Designing a minibinder against a Rhodospirillaceae ABM domain-containing protein

The site on this target, an ABM domain-containing protein from a Rhodospirillaceae bacterium, posed a problem of mixed chemistry. Acidic side chains lay among exposed leucines, a proline and a phenylalanine, with lysines in the neighboring loops. A binder had to cover the nonpolar surface while leaving those charges with either a partner or access to water.

Target sequence: MTKEVSMLGKLIIKDGKTGLAAPLVSKLLDDVKTQGNAVRYEYFIAGNEVHLFEAYADSDGWERHVDRFLENYADEFLTIFEPNQMFAYGPVSQKLKEKIKDFGFTYFDKLGGV

Starting binder, 88 residues: VPELTEEEAREILRTSRNPLLRRLARLALNIETTSVNMTRVFLRHIAEKMGTPAAREALRALDETVSMPDEEARRTIRRIFKFLRDNP

Folding the sequences together gives this model.
Amino acid sequence: MTKEVSMLGKLIIKDGKTGLAAPLVSKLLDDVKTQGNAVRYEYFIAGNEVHLFEAYADSDGWERHVDRFLENYADEFLTIFEPNQMFAYGPVSQKLKEKIKDFGFTYFDKLGGV
Amino acid sequence: VPELTEEEAREILRTSRNPLLRRLARLALNIETTSVNMTRVFLRHIAEKMGTPAAREALRALDETVSMPDEEARRTIRRIFKFLRDNP
Repeated sequence: MTKEVSMLGKLIIKDGKTGLAAPLVSKLLDDVKTQGNAVRYEYFIAGNEVHLFEAYADSDGWERHVDRFLENYADEFLTIFEPNQMFAYGPVSQKLKEKIKDFGFTYFDKLGGV
Repeated sequence: VPELTEEEAREILRTSRNPLLRRLARLALNIETTSVNMTRVFLRHIAEKMGTPAAREALRALDETVSMPDEEARRTIRRIFKFLRDNP
């Protein structure tokens, strides 16, 4: 039985901040790599639009990243990115849903996959 | 409670050594270019870290903004910023 949870964040780079996005993303990649919290953590860019894909073995891994994000990276992130839409996938725990309730996620249960 | 102004937020950054007040000031300076949802996420985190009776009151006021139009929510959040500056 899989406990994997994932998300898609659709972000917009704020005016004048394009050159700051890649350095911030590098810091977040290094953090995720060092902490080992995520199975997948990828940023994709087209113009000023950025799609962020995250996957975690379970909700606890995602929660650990959320805690580190809010403590260490959120200030800089908000100067650079504006989240437009946020989608969450899989069996997100009720504890985590409460912690991230203000992020504005739309939640999807898994219908199937390989 | 009056709203925290941009100049007041910049003054916090010039003079305060309190890490949580400095985070609050940075959030205040970004409020016009940040969604209300993300502003609530960050303000909740800061207030929870503060852990004071004033921070608990701020969290109650923040929850009331969920039903407000965005501009009213932003004005209310700026009042919460000022309240927290004055009651660290």

All structures and binding effects described here were computed, and none was measured. Each trial made one or more swaps in the working design, the best binder up to that point, and was compared with it.

The starting binder faced the target mainly with its second and third helices and the loop between them. Its Arg23 and Arg26 paired with target Asp75, its loop met target Lys14 and Glu82, and its third helix ran past target Leu70, Asp102 and Phe103.

Trial 1 made the swap p.Thr33Asp, and computed binding stayed about level. In the binder's loop, threonine had rested against target Lys14 and hydrogen bonded to it through both side chain and backbone. Aspartate kept only the backbone bond and formed no salt bridge, while the neighboring binder Thr34 lost its bond to that lysine. The threonine side chain thus seemed dispensable, but the working design stayed as it was.

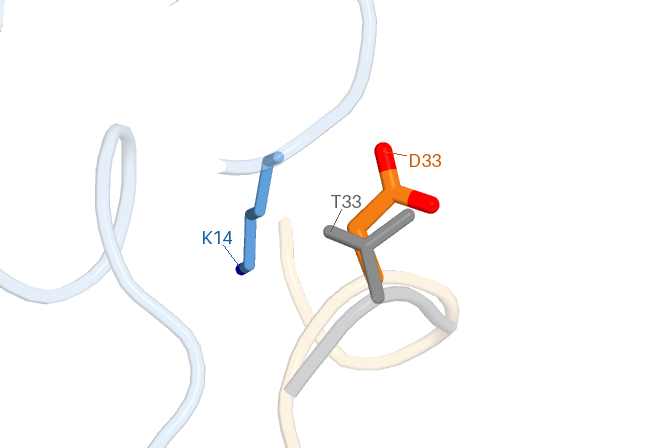
The swap p.Thr33Asp beside target Lys14, with the old side chain in gray, the new one in orange and target residues in blue. The close-ups each come from a single predicted structure, whose polar contacts are dashed; some don't hold up in repeat predictions, and the text doesn't count them.

In trial 2, p.Asn30Leu was computed to be favorable. Asparagine, on the binder's second helix, had only grazed target Lys14, Leu78 and Thr79, whereas leucine settled against Leu78 and Thr79. A nonpolar side chain probably suited this spot because it could cover the target's leucine without burying a polar amide. The swap was carried forward.

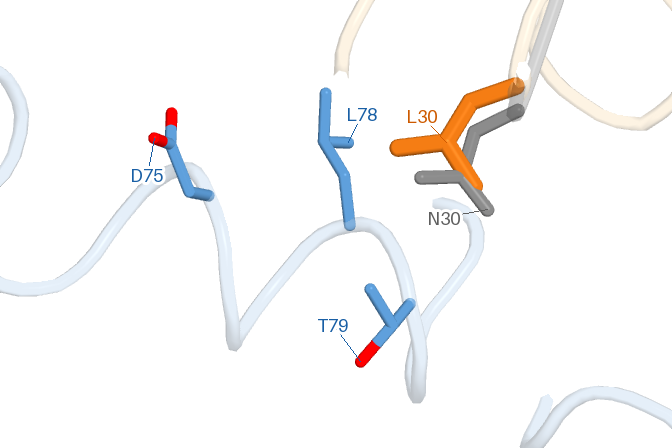
The swap p.Asn30Leu with target Asp75, Leu78 and Thr79.

Trial 3 introduced p.His45Trp, which left predicted binding essentially unchanged. Histidine, on the binder's third helix, had lain against target Leu70 and hydrogen bonded to its backbone. Tryptophan gave up that bond but spread across both Leu70 and Glu71, and binder Arg23 gained a bond to the Glu71 backbone. The gains and the loss may have canceled, and histidine was retained.

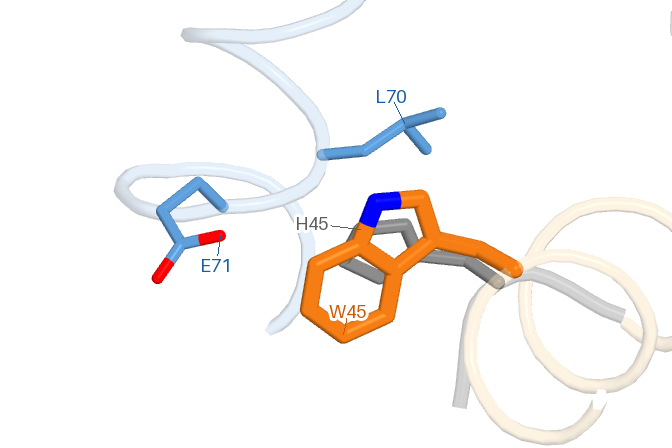
The swap p.His45Trp with target Leu70 and Glu71.

With p.Val41Ala in trial 4, computed binding went up sharply. Alanine touched the same target residues as valine had, Asp102 and Phe103. The differences lay elsewhere: binder Arg23 gained a salt bridge and a backbone hydrogen bond with target Glu71, while binder Phe42 and His45 gave up contacts with target Leu70. Valine's branched side chain may have been too bulky here, so that trimming it let the third helix seat more comfortably. Ala41 entered the working design.

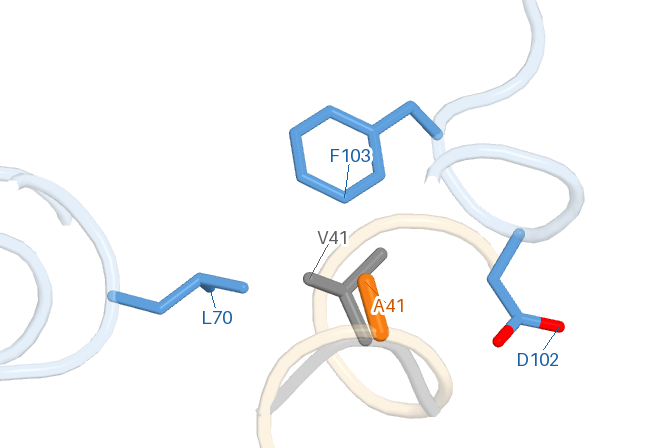
The swap p.Val41Ala with target Leu70, Asp102 and Phe103.

Trial 5 combined p.Val1Met, p.Leu24Val, p.Thr39Ile and p.Ala47Ile, and the result was predicted to bind better. None of these binder positions made lasting contact with the target before or after. However, binder Asn37 gained hydrogen bonds to the backbone of target Asp102 and Phe103, which suggested an indirect adjustment of the fold or its placement. No single swap could be credited, and all four were kept.

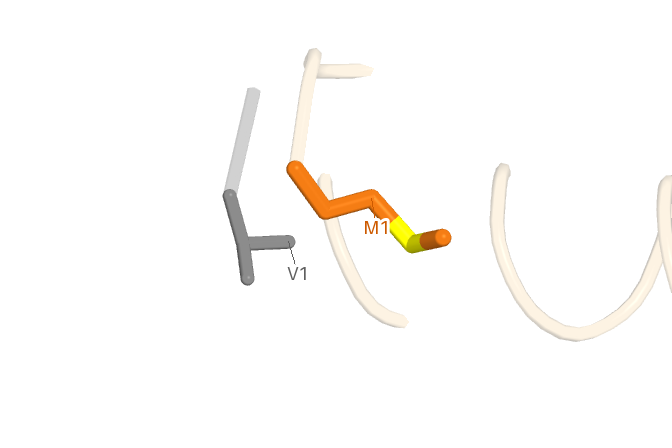
The swap p.Val1Met, with no target residue near enough to be drawn.

For trial 6, which joined p.Arg23Glu, p.Arg26Lys, p.Thr33Ala and p.Met38Phe, predicted binding was much weaker. Binder Arg23 had formed salt bridges with target Glu71 and Asp75 and hydrogen bonds to the backbone of Leu70 and Glu71. Glutamate lost all of these and put a negative charge near Asp75. On the binder, Lys26 preserved the salt bridge to Asp75, Ala33 kept the backbone bond to target Lys14, and Phe38 added target Met86 to methionine's contacts. The charge reversal was the likeliest cause, although it was not tested alone, and the set was dropped.

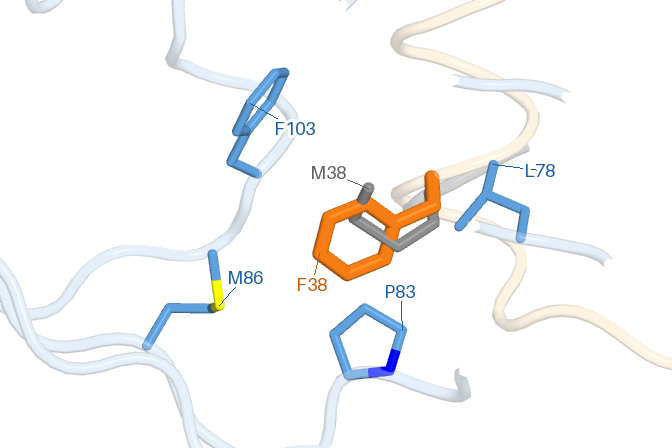
The swap p.Met38Phe with target Leu78, Pro83, Met86 and Phe103.

Computed binding went up in trial 7, which comprised p.Phe42Ala, p.Ala61Ile and p.Pro69Ser. Phenylalanine on the binder's third helix had pressed against target Ala74, Asp75 and Leu78, while alanine only brushed Leu70 and Leu78. Binder positions 61 and 69, in the fourth helix and a loop, stayed clear of the target. The contacts did not explain the gain, though relief of crowding or a change within the binder was possible. All three swaps joined the working design.

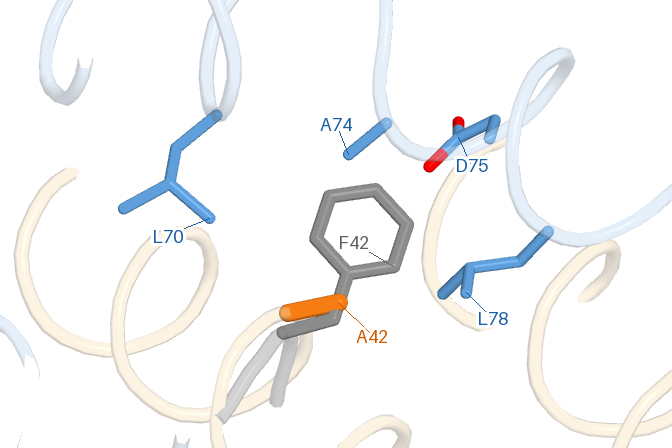
The swap p.Phe42Ala with target Leu70, Ala74, Asp75 and Leu78.

Trial 8 applied p.Arg26Lys, p.Thr34Glu and p.Ala42Ile, a combination computed to be strongly unfavorable. In the binder's loop, Glu34 replaced threonine's hydrogen bond to target Lys14 with a salt bridge, and Ile42 on the third helix reached target Ala74, Asp75 and Leu78. But binder Lys26 no longer engaged Asp75, Leu30 came away from Leu78, and Thr33 lost its backbone bond to Lys14. The new contacts seemed to come at the price of a shifted interface, with no one swap clearly responsible. None was kept.

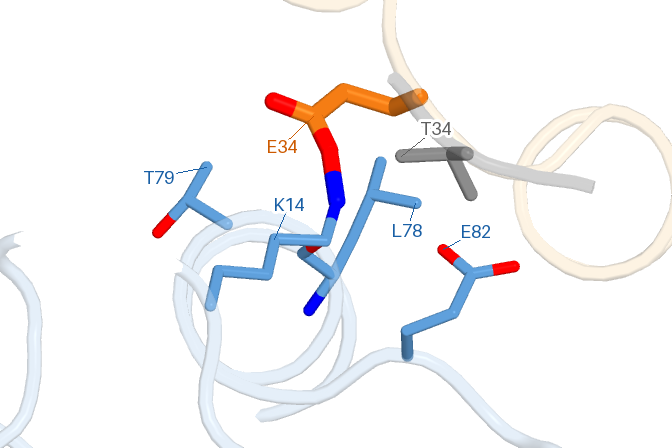
The swap p.Thr34Glu with target Lys14, Leu78, Thr79 and Glu82.

In trial 9, p.Leu30Asn, p.Asn37Ser, p.His45Tyr and p.Ser69Pro together made computed binding go down. Binder Asn30 exchanged leucine's nonpolar contacts for a hydrogen bond to target Thr79. The shorter Ser37 lost the bonds to the backbone of target Asp102 and Phe103, and binder Ser35 let go of a hydrogen bond to target Glu82. Binder Tyr45 reproduced histidine's contacts with target Leu70 and Glu71, and Pro69 remained off the interface. Positions 30 and 37 were therefore the more plausible sources of the decline, and the working design stood.

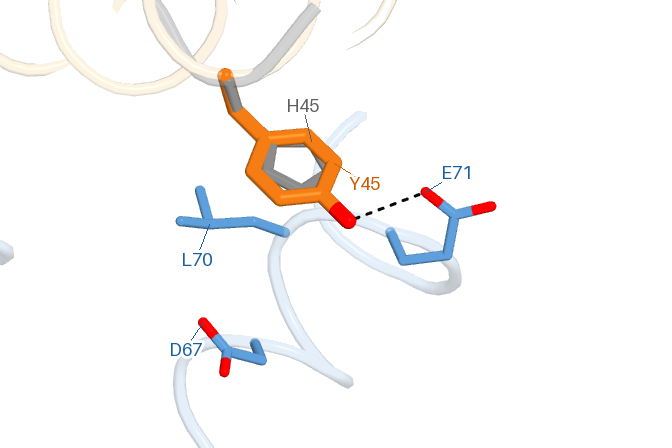
The swap p.His45Tyr with target Asp67, Leu70 and Glu71.

Trial 10 brought together p.Leu27Ile, p.Met38Gln and p.Arg40Asp, and this variant was predicted to bind far worse. It could not be placed reliably on the target, so only the old contacts could be read. Binder Leu27 had scarcely met target Asp75, Met38 had covered target Leu78, Pro83 and Phe103, and Arg40 had lain against target Asp102. A polar amide on that nonpolar patch, or an acid beside Asp102, could each have been costly. The swaps were discarded.

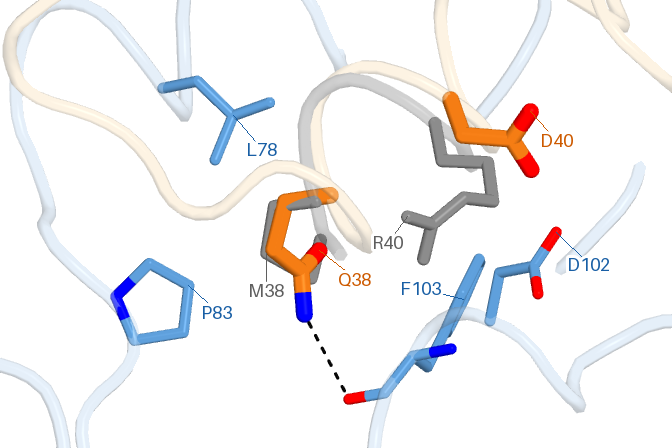
The swaps p.Met38Gln and p.Arg40Asp with target Leu78, Pro83, Asp102 and Phe103.

The swap in trial 11 was p.Thr34Arg, and computed binding went down steeply. Threonine had hydrogen bonded to target Lys14 while touching Leu78. Arginine made new bonds to the backbone of target Leu78 and Thr79, but placed its positive charge near Lys14. Its binder neighbors Leu30, Thr33 and Ser35 also lost contacts with target Thr79, Lys14 and Glu82, respectively. Repulsion may have contributed, but glutamate here had also accompanied a disturbed loop, so side-chain length may have mattered too. Threonine stayed.

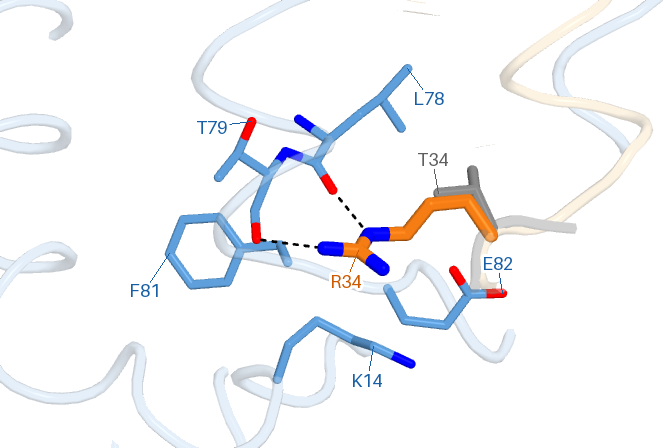
The swap p.Thr34Arg with target Lys14, Leu78, Thr79, Phe81 and Glu82.

Trial 12 tested p.Asn37Glu, for which predicted binding was far weaker. Asparagine, on the binder's third helix, had hydrogen bonded to the backbone of target Asp102 and Phe103, whereas glutamate only skimmed Asp102. An amide can donate hydrogen bonds to backbone carbonyls, which a carboxylate cannot, and the added charge was a poor match for an aspartate. Since serine had also failed to make these bonds, both reach and donor ability seemed necessary. Asn37 was retained.

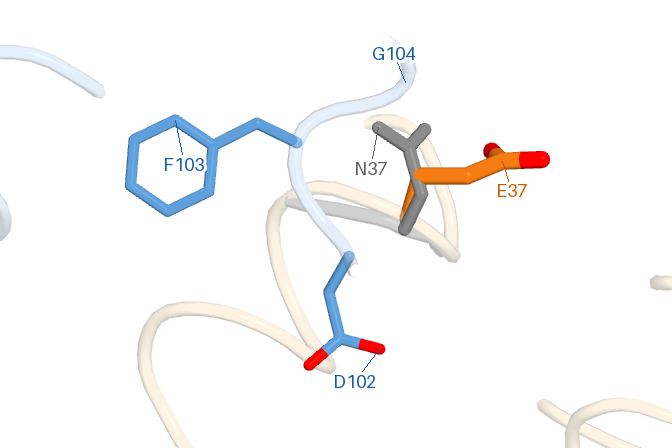
The swap p.Asn37Glu with target Asp102, Phe103 and Gly104.

In trial 13, p.Arg26Glu was computed to be unfavorable. The salt bridge from the binder's second helix to target Asp75 gave way to two negative charges facing each other, and no other contact changed. This pointed fairly directly to the value of a positive partner for Asp75, and the working design kept its arginine.

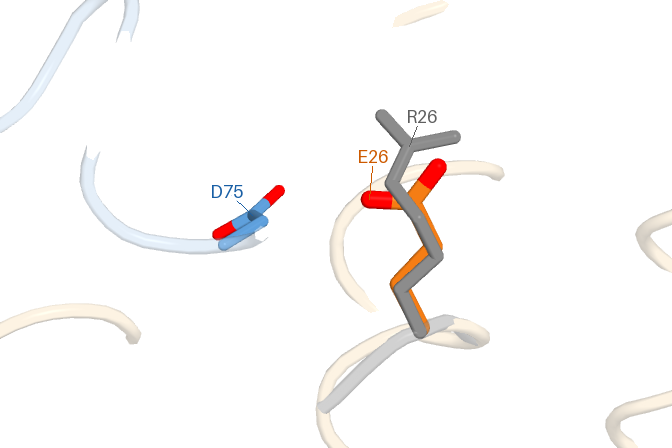
The swap p.Arg26Glu opposite target Asp75.

Trial 14 grouped p.Thr33Ser, p.Thr34Ile, p.Asn37Gln and p.Lys49Pro, and computed binding went down a long way. No trustworthy arrangement of the complex emerged. Previously, the binder's two threonines had bonded to target Lys14, Asn37 to the backbone of target Asp102 and Phe103, and Lys49 had formed a salt bridge with target Glu71. Isoleucine lacks threonine's hydroxyl, glutamine is longer than asparagine, and proline both removes a charge and tends to break helices. These effects could not be separated, and nothing was carried forward.

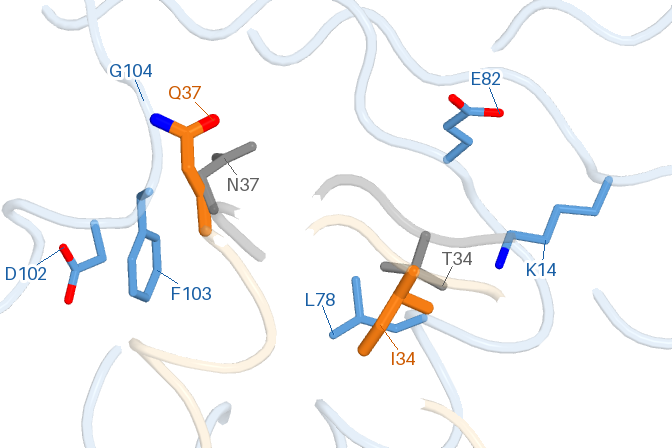
The swaps p.Asn37Gln and p.Thr34Ile with target Lys14, Leu78, Glu82, Asp102, Phe103 and Gly104.

With p.Ala41Tyr in trial 15, the binder was predicted to bind much worse. Tyrosine kept alanine's contacts with target Asp102 and Phe103 and added Leu70. In exchange, binder Asn37 lost its bond to the Phe103 backbone, and binder Arg23 and His45 each lost a contact with target Glu71. The ring probably wedged the helix away from the target, which agreed with the earlier preference for alanine over valine. Alanine remained.

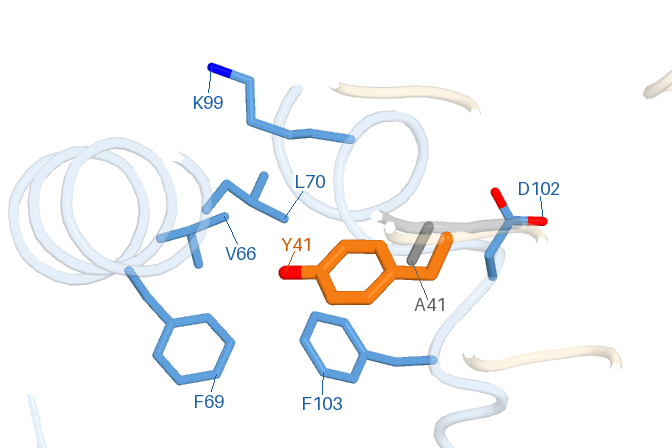
The swap p.Ala41Tyr with target Val66, Phe69, Leu70, Lys99, Asp102 and Phe103.

Trial 16 made p.Leu30Asn on its own, and predicted binding was weaker. Asparagine touched target Thr79 and hydrogen bonded to it, but gave up leucine's contact with Leu78. As in trial 2, covering the target's leucine appeared to be worth more than offering a polar group, and Leu30 was kept.

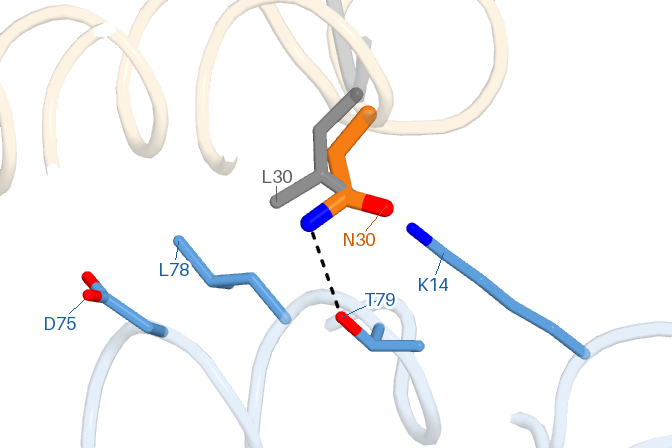
The swap p.Leu30Asn with target Lys14, Asp75, Leu78 and Thr79.

The best design overall was the one from trial 7. It carried p.Val1Met, p.Leu24Val, p.Asn30Leu, p.Thr39Ile, p.Val41Ala, p.Phe42Ala, p.Ala47Ile, p.Ala61Ile and p.Pro69Ser. Its interface was modeled with confidence, and it was predicted to bind far better than the starting binder.

Final binder: MPELTEEEAREILRTSRNPLLRRVARLALLIETTSVNMIRAALRHIIEKMGTPAAREALRILDETVSMSDEEARRTIRRIFKFLRDNP

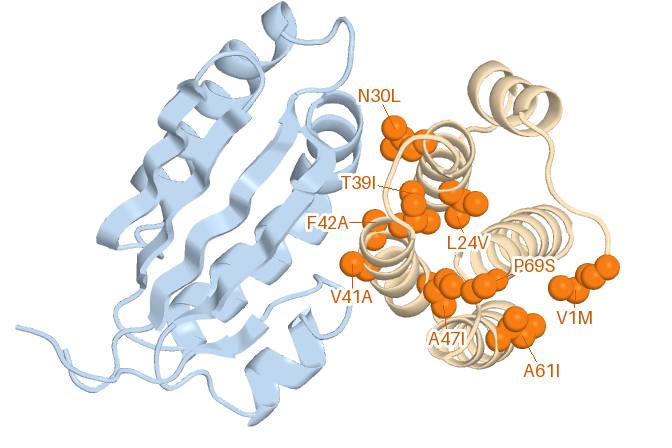
The whole final complex, with the target in pale blue, the binder in pale orange and side chains that differ from the start as orange spheres.

Taken together, the predictions favored positive charge opposite the target's acidic helix, with binder Arg23, Arg26 and Lys49 serving Glu71 and Asp75. Of these, only position 26 was tested alone. They favored leucine at binder position 30 over target Leu78 and Thr79, and retained the nonpolar Met38 over target Leu78, Pro83 and Phe103. Against target Asp102 and Phe103, they preferred a very small side chain at binder position 41 and asparagine at 37, with binder Arg40 and Arg44 beside the aspartate. Alanine at binder position 42 was supported only as part of a group.

In the binder's loop, the predictions favored the compact Thr34 beside target Lys14, with Ser35 bonding to target Glu82. Binder position 33 tolerated aspartate, and position 45 tolerated tryptophan. The features to avoid, on these predictions, were acids facing target Asp75 or Asp102, bulk at binder position 41, a long charged side chain at 34, and any added contact that displaced those of its neighbors.